# Reshaping a minibinder against a DUF3806 protein

The target is a DUF3806 domain-containing protein from Bacillota.

Target sequence: MEIQNTAAKSCENLAATAVEYAASLGKVLDYTPASVSVLDEILQIYHEDIHHSEPTEDQVYSVALIFGAYLGECIRLSVPQDSGCQWVIVEGEPVLDQMGVRFGPVSKVYRRLTNCEEESLIPYFHVVAGFVRERPEFDS

Starting binder sequence: MRIRFLKIEYDEEERKLFLYFDVDGEEVVAVLKIAGRDELNIALKLIENLAEKNNGEFTEEKLIKIIKVVGGGENAEESAEEFRKMLEEVRKQ

Here is the predicted structure of the unmutated complex.
């Protein structure tokens, strides 16, 4: 019998969808730390579009799920595999968990879409990735 | 050099986190610009957990790493260098 991490597989697929959406806008999302700036540009486009399209909260959340999974994958891939950082589902939402400490990139992107520039993704990426990367040294 | 954590204060209007330490009997304050609530929550979790675990005592090396993580993004290295200079001034006394 085999146990699969369906949260990780789901988030990989969502992030791949983010890459496809970015390509339709002429943007490249390549999972590098530098691509977080490109993601922020994409989210600014969506943020500004809210005034015209008037999407429902569920529609905004769907976008946040896609691009939040991408952001979380950027974090996860930027840190050593043995950092213990993995996707889990909490109350129906994927979050990153490192030994009981949780980060919500989906929620971060949702707030970026709805509240604008005060929710920049770039400092978030660096602080979360830094925490995850350095935590073993801090714990020892 | 003995570095002991004293307290944290956060100025919501300026979005500045103030970390207070006793360094060989002198109070030293690290001032860090915090980009938002998520970054603040991560910083508080990190600093308070480490202070509790270490009985409030820090090495200079570990504290510099903490400052770099909390100050992430644009000014991490600048924040760390400013704090390092403060410790050096205490050392000269």
């Amino acid at each position: 019998m085999e146990i699969q991490n369906t949260a990780a597989k789901s988030c990989e697929n969502l992030a791949a969808t983010a890459v496809e959406y970015a390509a339709s806008l002429g943007k490249v999302l390549d999972y590098t730390p530098a691509s977080v700036s490109v993601l922020d540009e994409i989210l600014q486009i969506y943020h500004e579009d809210i005034h015209h399209s008037e999407p429902t909260e569920d529609q905004v959340y769907s976008v946040a799920l896609i691009f939040g999974a991408y952001l979380g994958e950027c974090i996860r891939l930027s840190v050593p595999q043995d950092s213990g950082c993995q996707w889990v589902i909490v109350e129906g939402e994927p979050v990153l968990d490192q030994m009981g400490v949780r980060f919500g990139p989906v929620s971060k992107v949702y707030r970026r879409l709805t509240n604008c520039e005060e929710e920049s993704l770039i400092p978030y990426f660096h602080v979360v990735a830094g925490f995850v990367r350095e935590r073993p040294e801090f714990d020892s | 050099m003995r570095i002991r954590f004293l307290k944290i204060e956060y100025d919501e209007e300026e979005r500045k986190l103030f970390l207070y330490f006793d360094v060989d009997g002198e109070e030293v304050v690290a001032v860090l610009k915090i980009a938002g609530r998520d970054e603040l929550n991560i910083a508080l979790k990190l600093i308070e957990n480490l202070a509790e675990k270490n009985n409030g005592e820090f090495t200079e090396e570990k504290l510099i790493k903490i400052i770099k993580v909390v100050g992430g993004g644009e000014n991490a290295e600048e924040s760390a260098e400013e704090f390092r200079k403060m410790l050096e001034e205490v050392r000269k006394q």

Every structure and outcome here is predicted, and none has been measured.

## The first helix and its neighbors

The first mutant, Arg15Met + Leu46Asp + Val70Phe, comes out far behind the starting design in the prediction. It cannot be placed reliably on the target. In the baseline, the best design so far, the binder's Leu46 rests against the target's Phe131 and Phe138, while Arg15 and Val70 make only glancing contact. (Residues numbered above 93 always belong to the target.) Burying a charged aspartate against aromatic rings is a plausible cost, though the other swaps may contribute.

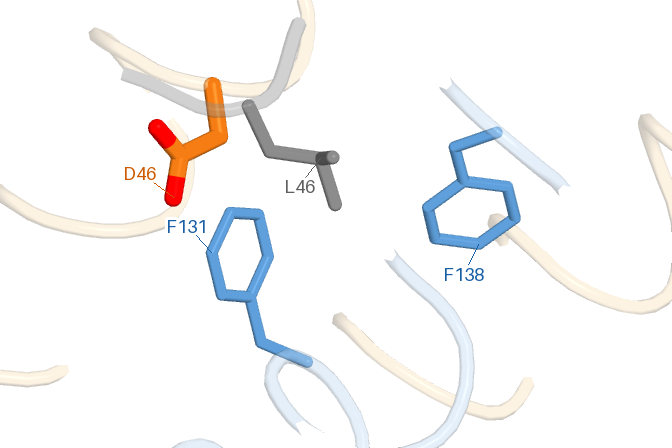
Leu46Asp beside Phe131 and Phe138, with the old side chain gray, the new one orange and target residues blue. Throughout, dashed lines are the polar contacts of just the one model drawn; the discussion ignores those that don't recur across predictions.

Leu44Arg + Asn49Val + Asn75Asp ranks better and becomes the baseline. Positions 44 and 75 stay clear of the target, but Val49 lies against Arg135, where asparagine had no lasting contact. The binder's Lys45 also gains a hydrogen bond to the backbone of Arg102 and touches Phe131, while Glu39 lets go of Lys108 and Tyr124. Valine may suit the hydrocarbon stem of the arginine, but the credit belongs to the whole set.

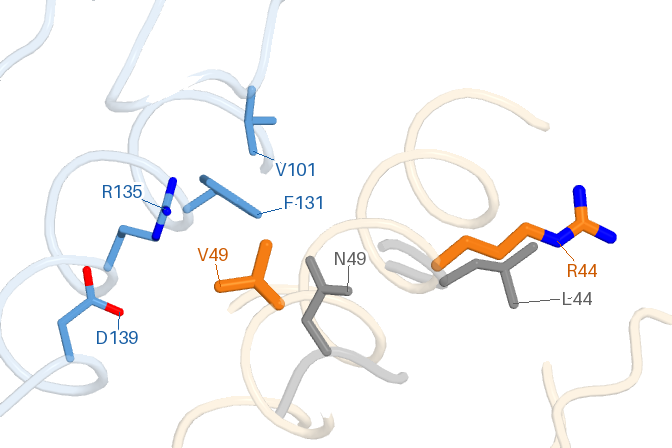
Asn49Val and Leu44Arg, shown with the target's Val101, Phe131, Arg135 and Asp139.

With Ala35Tyr + Ile42Met + Lys65Met, predicted affinity falls sharply. Tyr35 adds Ser120 to its contact with Pro123, and Met42 keeps isoleucine's partners: Phe103, Val127, Val128 and Phe131. The clearest loss is on the binder's second helix, where Lys65 formed salt bridges with Glu134 and Glu137. Methionine has similar reach but no charge to offer those acids.

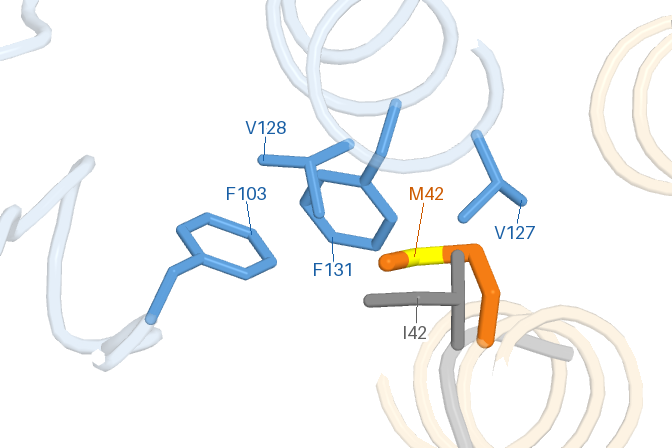
Ile42Met among the target's Phe103, Val127, Val128 and Phe131.

Asp38Asn + Ile42Gly + Leu50Tyr is expected to be a much weaker binder, with no trustworthy model of the complex. Asp38 had paired with the target's Lys108 and Arg111, Ile42 had filled a hydrophobic patch, and Leu50 had leaned on Phe138. Asparagine removes the charge, while glycine leaves a hole and tends to destabilize helices, so there are several likely causes.

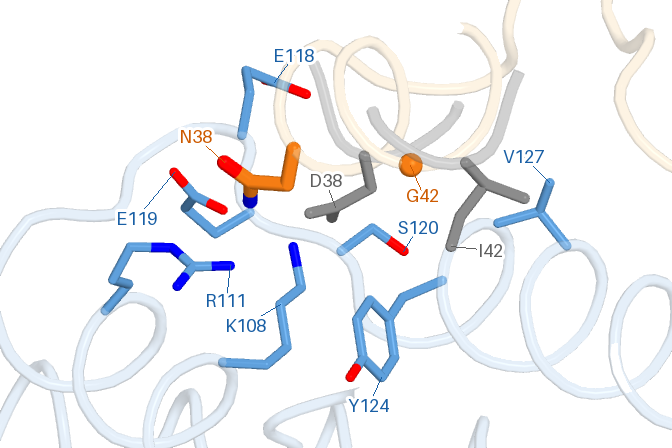
Asp38Asn and Ile42Gly laid onto the baseline's pose, near the target's Lys108, Arg111, Tyr124 and Val127.

## Charged residues around the hydrophobic patch

Lys45Arg + Lys65Leu + Val70Ser ranks far worse. Lys45 lay along the target's Val101, Phe103 and Phe131 and hydrogen-bonded to the Arg102 backbone, whereas arginine only brushes Gly100 and Val101. Keeping the charge does not keep the fit. Leu65 still touches Glu134 and Glu137 but cannot form salt bridges, and Ser70, like valine, just grazes Val127. A new salt bridge from the binder's Arg15 to Glu118 does not compensate.

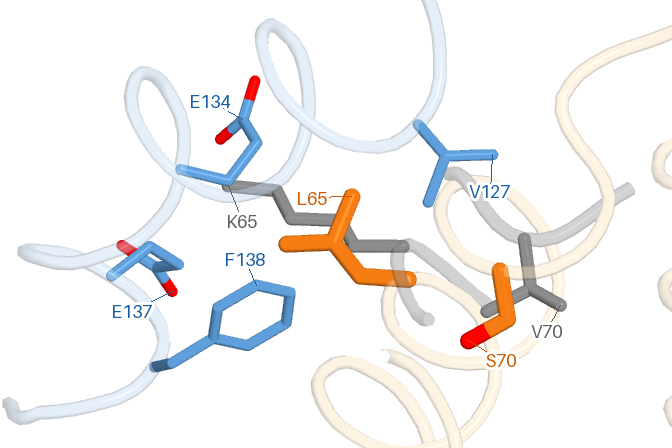
Lys65Leu and Val70Ser with the target's Val127, Glu134, Glu137 and Phe138.

Glu39Ile + Lys65Glu + Ile66Thr is predicted to impair binding severely. The binder shifts, and Ile39 meets Pro123 and Tyr124 where glutamate touched Val127. Neither Glu65 nor Thr66 holds on to the target, and Ile42 loses Phe131. Reversing the charge at 65 puts an acid where the target presents Glu134 and Glu137, so repulsion may help drive the movement.

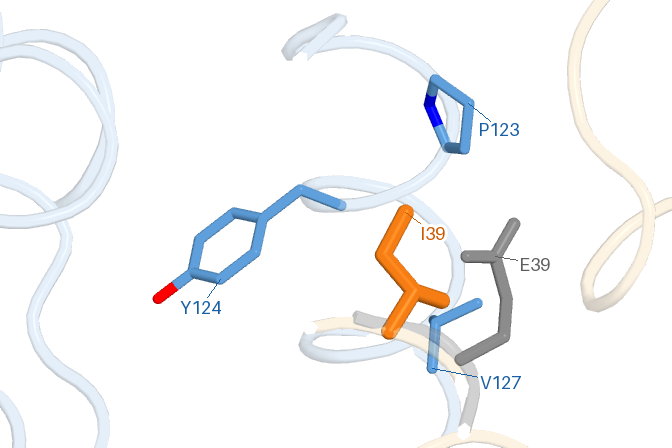
Glu39Ile near the target's Pro123, Tyr124 and Val127.

The prediction puts Asp38Asn + Lys45Tyr + Leu46Thr far behind. Here too the binder moves. Asn38 keeps Tyr124 but gives up the salt bridges to Lys108 and Arg111. Tyr45 retains only Val101, and the smaller, more polar Thr46 touches Phe138 but no longer Phe131. Charge pairing and hydrophobic coverage shrink together, and their costs cannot be separated.

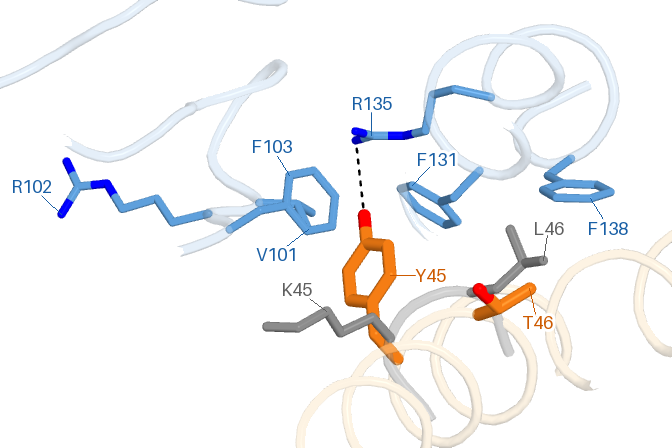
Lys45Tyr and Leu46Thr with the target's Val101, Arg102, Phe103, Phe131 and Phe138.

## Along the face of the first helix

For Ala35Val + Leu50Asp + Lys53Tyr, predicted affinity drops steeply, and the binder's position becomes uncertain. In the baseline, Ala35 sits against the target's Pro123, Leu50 covers Phe138, and Lys53 skims Asp139. Aspartate is a poor partner for a phenyl ring, and with the lysine gone this end of the helix turns more negative beside an acidic stretch of the target. Either effect could matter.

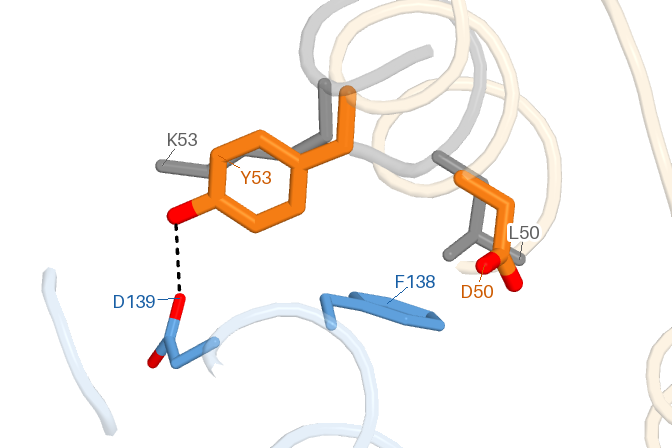
Lys53Tyr and Leu50Asp beside the target's Phe138 and Asp139.

Ile42Trp + Leu46Tyr + Val70Thr ranks much worse. Trp42 reaches the same target residues as isoleucine, Tyr46 trades Phe138 for Val101 and Arg135 while keeping Phe131, and Thr70 now meets Phe131. But the binder shifts, and its Lys45 loses both Val101 and the hydrogen bond to Arg102. The larger rings probably need more room than this patch offers.

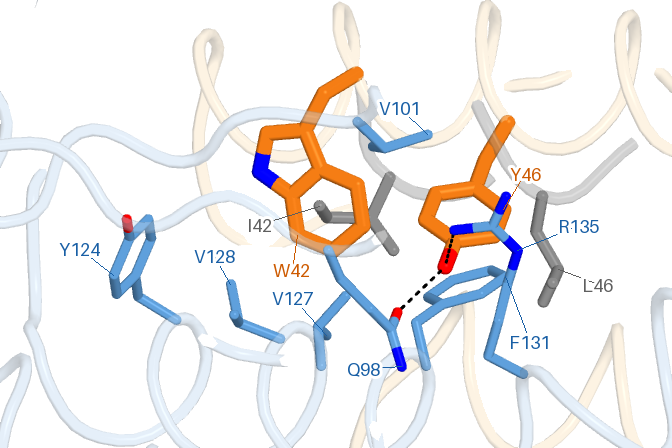
Ile42Trp and Leu46Tyr with the target's Val101, Tyr124, Val127, Val128, Phe131 and Arg135.

Glu9Asp + Glu13Asp + Lys45Ala is expected to bind far more weakly. Positions 9 and 13 are off the interface before and after, which makes Lys45Ala the leading suspect. Alanine loses the lysine's contacts with Val101, Phe103 and Phe131, along with its bond to the Arg102 backbone. The binder's Ile42 and Val49 also lose Val128 and Arg135, respectively. Lysine seems useful here for both its long nonpolar stem and its amino tip.

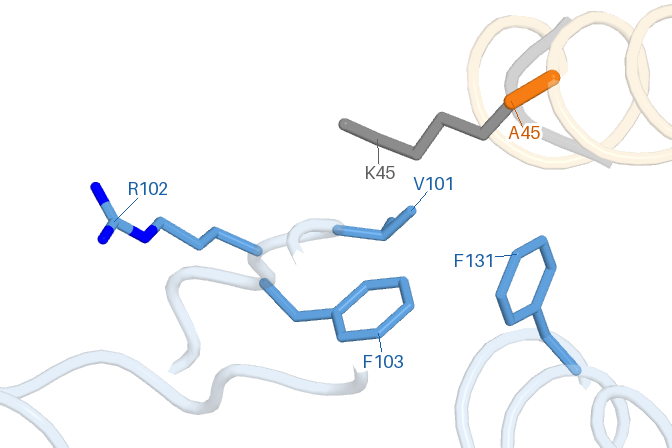
Lys45Ala facing the target's Val101, Arg102, Phe103 and Phe131.

Ala30Leu + Val49Asp + Leu50Ser comes out behind in the prediction. Position 30, on a binder strand, stays away from the target. Asp49 drops valine's contact with Arg135 and forms no salt bridge in its place, while Ser50 hardly reaches Phe138. Glu39 recovers Lys108 and Tyr124, but Lys45 loses its hydrogen bond. Nonpolar side chains appear to suit this turn of the helix.

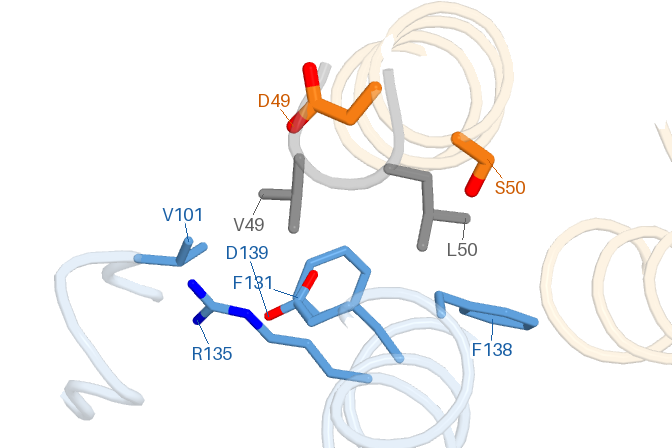
Val49Asp and Leu50Ser near the target's Phe131, Arg135, Phe138 and Asp139.

Predicted affinity falls a long way with Ile42Tyr + Leu50Ser + Val70Ala. Tyr42 keeps Phe103, Val127 and Val128 but misses Phe131, and Lys45 again loses its bond to Arg102. Ser50 still contacts Phe138, and Ala70 remains marginal to Val127. The previous mutant also carried Leu50Ser and suffered less, hinting that position 42 or 70 adds to the cost.

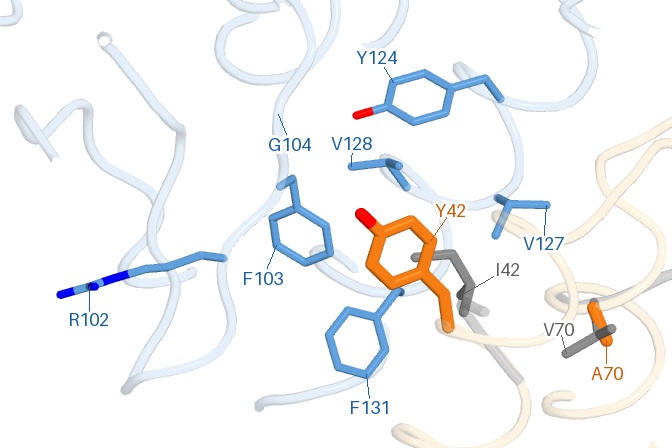
Ile42Tyr and Val70Ala with the target's Phe103, Val127, Val128 and Phe131.

## The second helix

Lys62Leu + Lys65Gln + Val70Phe ranks far worse and yields no dependable binding arrangement. The binder's Lys62 had lain against Phe138 and hydrogen-bonded to its backbone, which a leucine side chain cannot do. Glutamine at 65 lacks the charge for salt bridges to Glu134 and Glu137. Phe70 may also be too bulky, although its effect is not isolated.

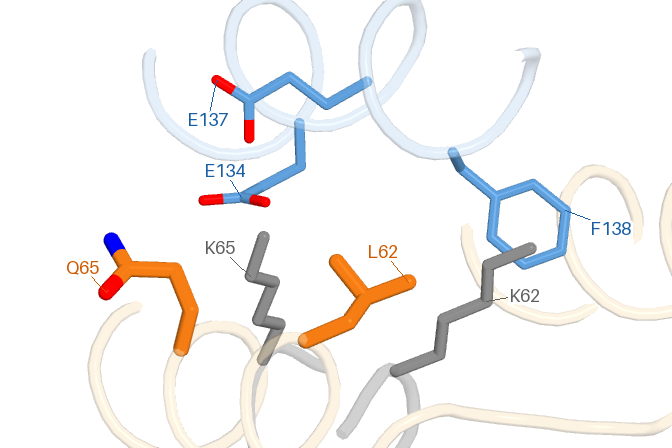
Lys65Gln and Lys62Leu beside the target's Glu134, Glu137 and Phe138.

Ile8Gln + Val70Leu + Lys85Arg is predicted to improve binding, and all three swaps enter the baseline. Positions 8 and 85 do not engage the target, and Leu70 grazes Val127 much as valine did. The changes appear elsewhere: the binder's Glu39 leaves Val127, touches Pro123, and regains its salt bridge to Lys108 and its bond to the Tyr124 backbone. Asp38 loses Tyr124 and Ile42 loses Phe103. A subtle reseating may be responsible, but the swapped residues' own contacts do not explain the gain.

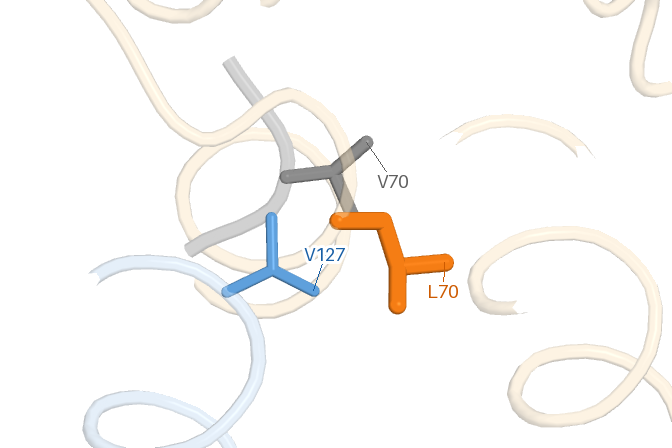
Val70Leu next to the target's Val127.

## Around the target's Pro123 and Tyr124

Ala35Val + Asp38Trp + Ile42Val is expected to be a far weaker binder, and the model finds no convincing placement. In the new baseline, Ala35 touches Pro123, Asp38 pairs with Lys108 and Arg111, and Ile42 rests on Tyr124. Tryptophan puts a large neutral ring where a small acid met positive charges. That looks the harshest change, though valine also shortens the reach of position 42.

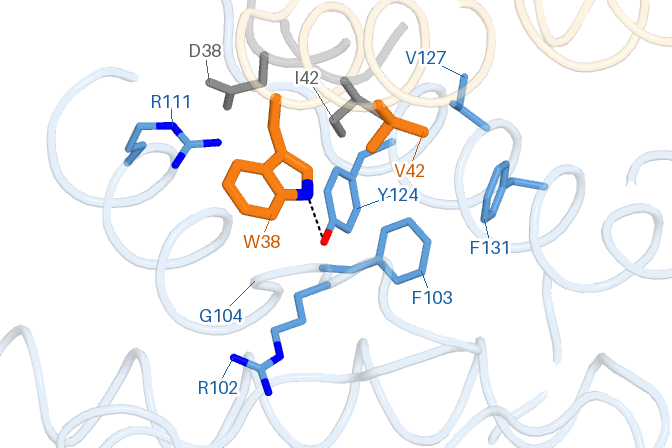
Asp38Trp and Ile42Val with the target's Phe103, Arg111, Tyr124 and Val127.

Glu39Tyr + Val49Asn + Gly72Asp lands far behind in the prediction, again without a reliable complex. Tyrosine cannot reproduce Glu39's salt bridge to the target's Lys108. Asn49 restores the starting residue where valine now contacts Val101. Gly72, in a binder loop, passes close to Pro123, His126 and Val127, so an aspartate there may crowd the target or strain the turn.

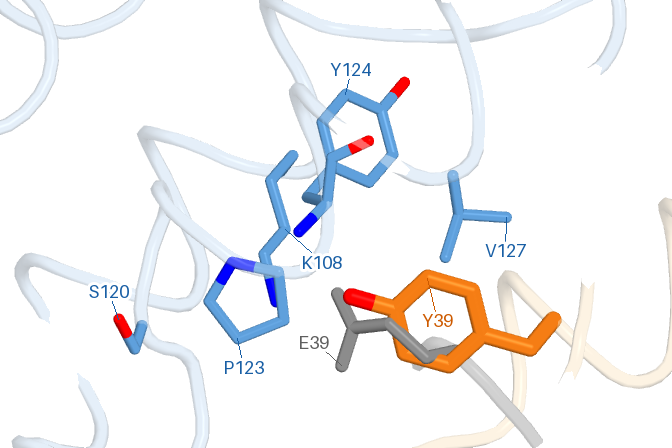
Glu39Tyr among the target's Lys108, Ser120, Pro123, Tyr124 and Val127.

Ala35Leu + Arg37Ile + Leu46Ile ranks about level, so the baseline stays. Leu35 leaves Pro123 and just brushes Glu118, while Ile37 makes a new contact with Arg111. Ile46 keeps Phe131 and gives up Phe103, which the binder's Ile42 picks up. Lys45 loses its bond to Arg102. Gains and losses may cancel, and position 46 seems to tolerate another aliphatic residue of the same size.

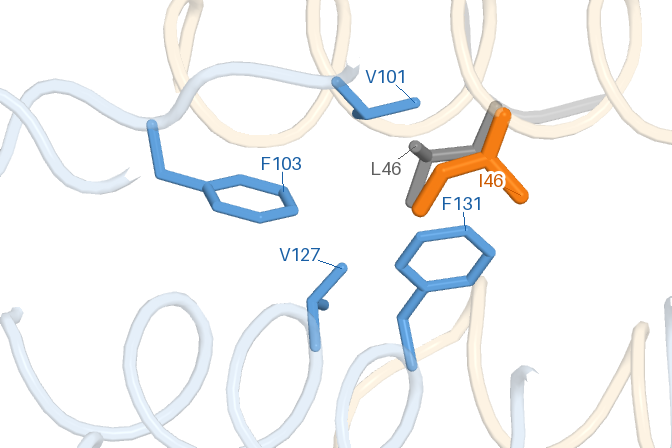
Leu46Ile with the target's Val101, Phe103, Val127 and Phe131.

## The edges and center of the binding face

Phe5Tyr + Ile47Met + Gly71Glu comes out ahead in the prediction and is adopted as the baseline. Neither position 5 nor 47 engages the target, before or after. Glu71 gains only a faint touch on Val127, and Glu39 loses its hydrogen bond to Tyr124, so the contacts do not account for the result. Replacing glycine in a helix often steadies it, which is one possible contribution.

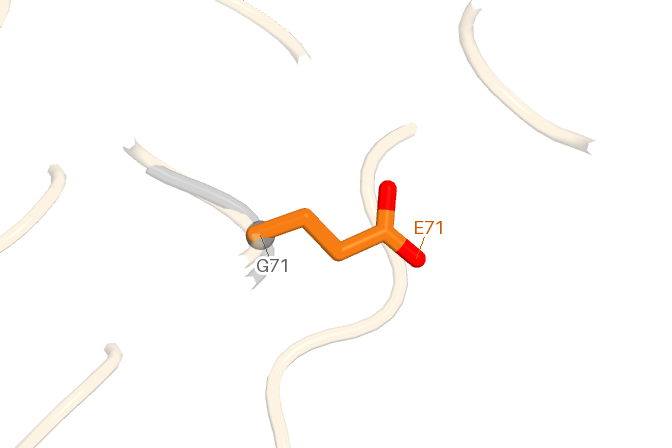
Gly71Glu on the binder, with no target residue close enough to be drawn.

Gly36Pro + Ile42Lys + Lys65Asp ranks far worse, leaving no credible docked model. Gly36 had no stable target contact, but proline restricts the loop leading into the first helix. Lys42 brings a charge to the hydrophobic surface where isoleucine met Tyr124. Asp65 replaces a salt bridge to Glu137 with likely repulsion.

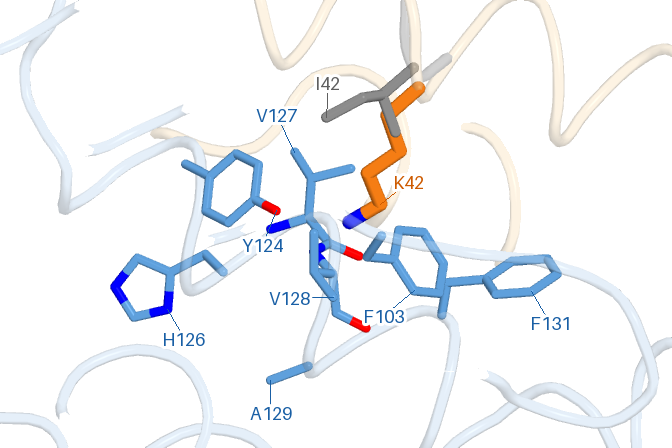
Ile42Lys laid onto the baseline's pose, near the target's Phe103, Tyr124, Val127, Val128 and Phe131.

## The resulting complex

The best design carries Phe5Tyr + Ile8Gln + Leu44Arg + Ile47Met + Asn49Val + Val70Leu + Gly71Glu + Asn75Asp + Lys85Arg. It ranks far better than the starting design, and its interface is predicted with confidence.

Its sequence: MRIRYLKQEYDEEERKLFLYFDVDGEEVVAVLKIAGRDELNIARKLMEVLAEKNNGEFTEEKLIKIIKVLEGGEDAEESAEEFRRMLEEVRKQ

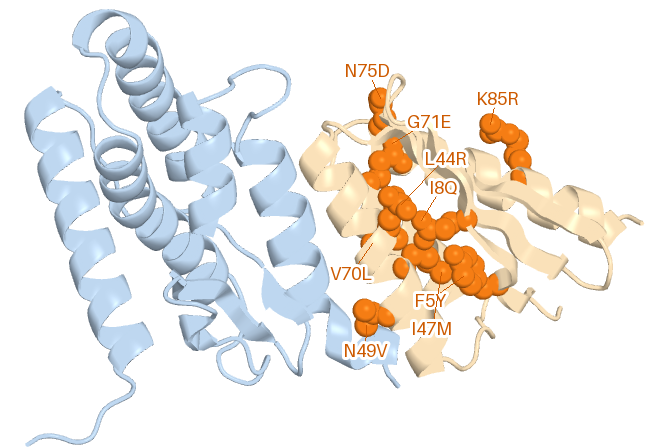
The whole final complex, with the target pale blue, the binder pale orange and side chains that differ from the start as orange spheres.

## What this target wants

The predictions favor a hydrophobic center with matched charges at either end. Because swaps always come in groups, these preferences are inferences from patterns.

The center calls for medium-sized aliphatic side chains. The binder's Ile42 meets Tyr124, Leu46 meets Phe103 and Phe131, Val49 meets Val101, and Leu50 covers Phe131 and Phe138. From the second helix, Ile66 and Val69 also close around Phe138. Every mutant that changes Ile42 ranks far worse, whereas isoleucine appears acceptable at 46.

At one end, the predictions favor acids at 38 and 39, facing the target's Lys108 and, for Asp38, Arg111. At the other, they favor lysine at 62, bonding to the backbones of Phe138 and Ser140, and at 65, pairing with Glu137. Lys45 is worth keeping too: every mutant replacing it falls far behind, although it is not among the final design's main contacts.

The changes to avoid are charged, polar or bulky aromatic residues in the hydrophobic center, and any swap that neutralizes or reverses Asp38, Glu39 or Lys65. The predicted gains come from leaving those charges and Ile42, Leu46 and Leu50 in place while adjusting the rim and the rest of the binder.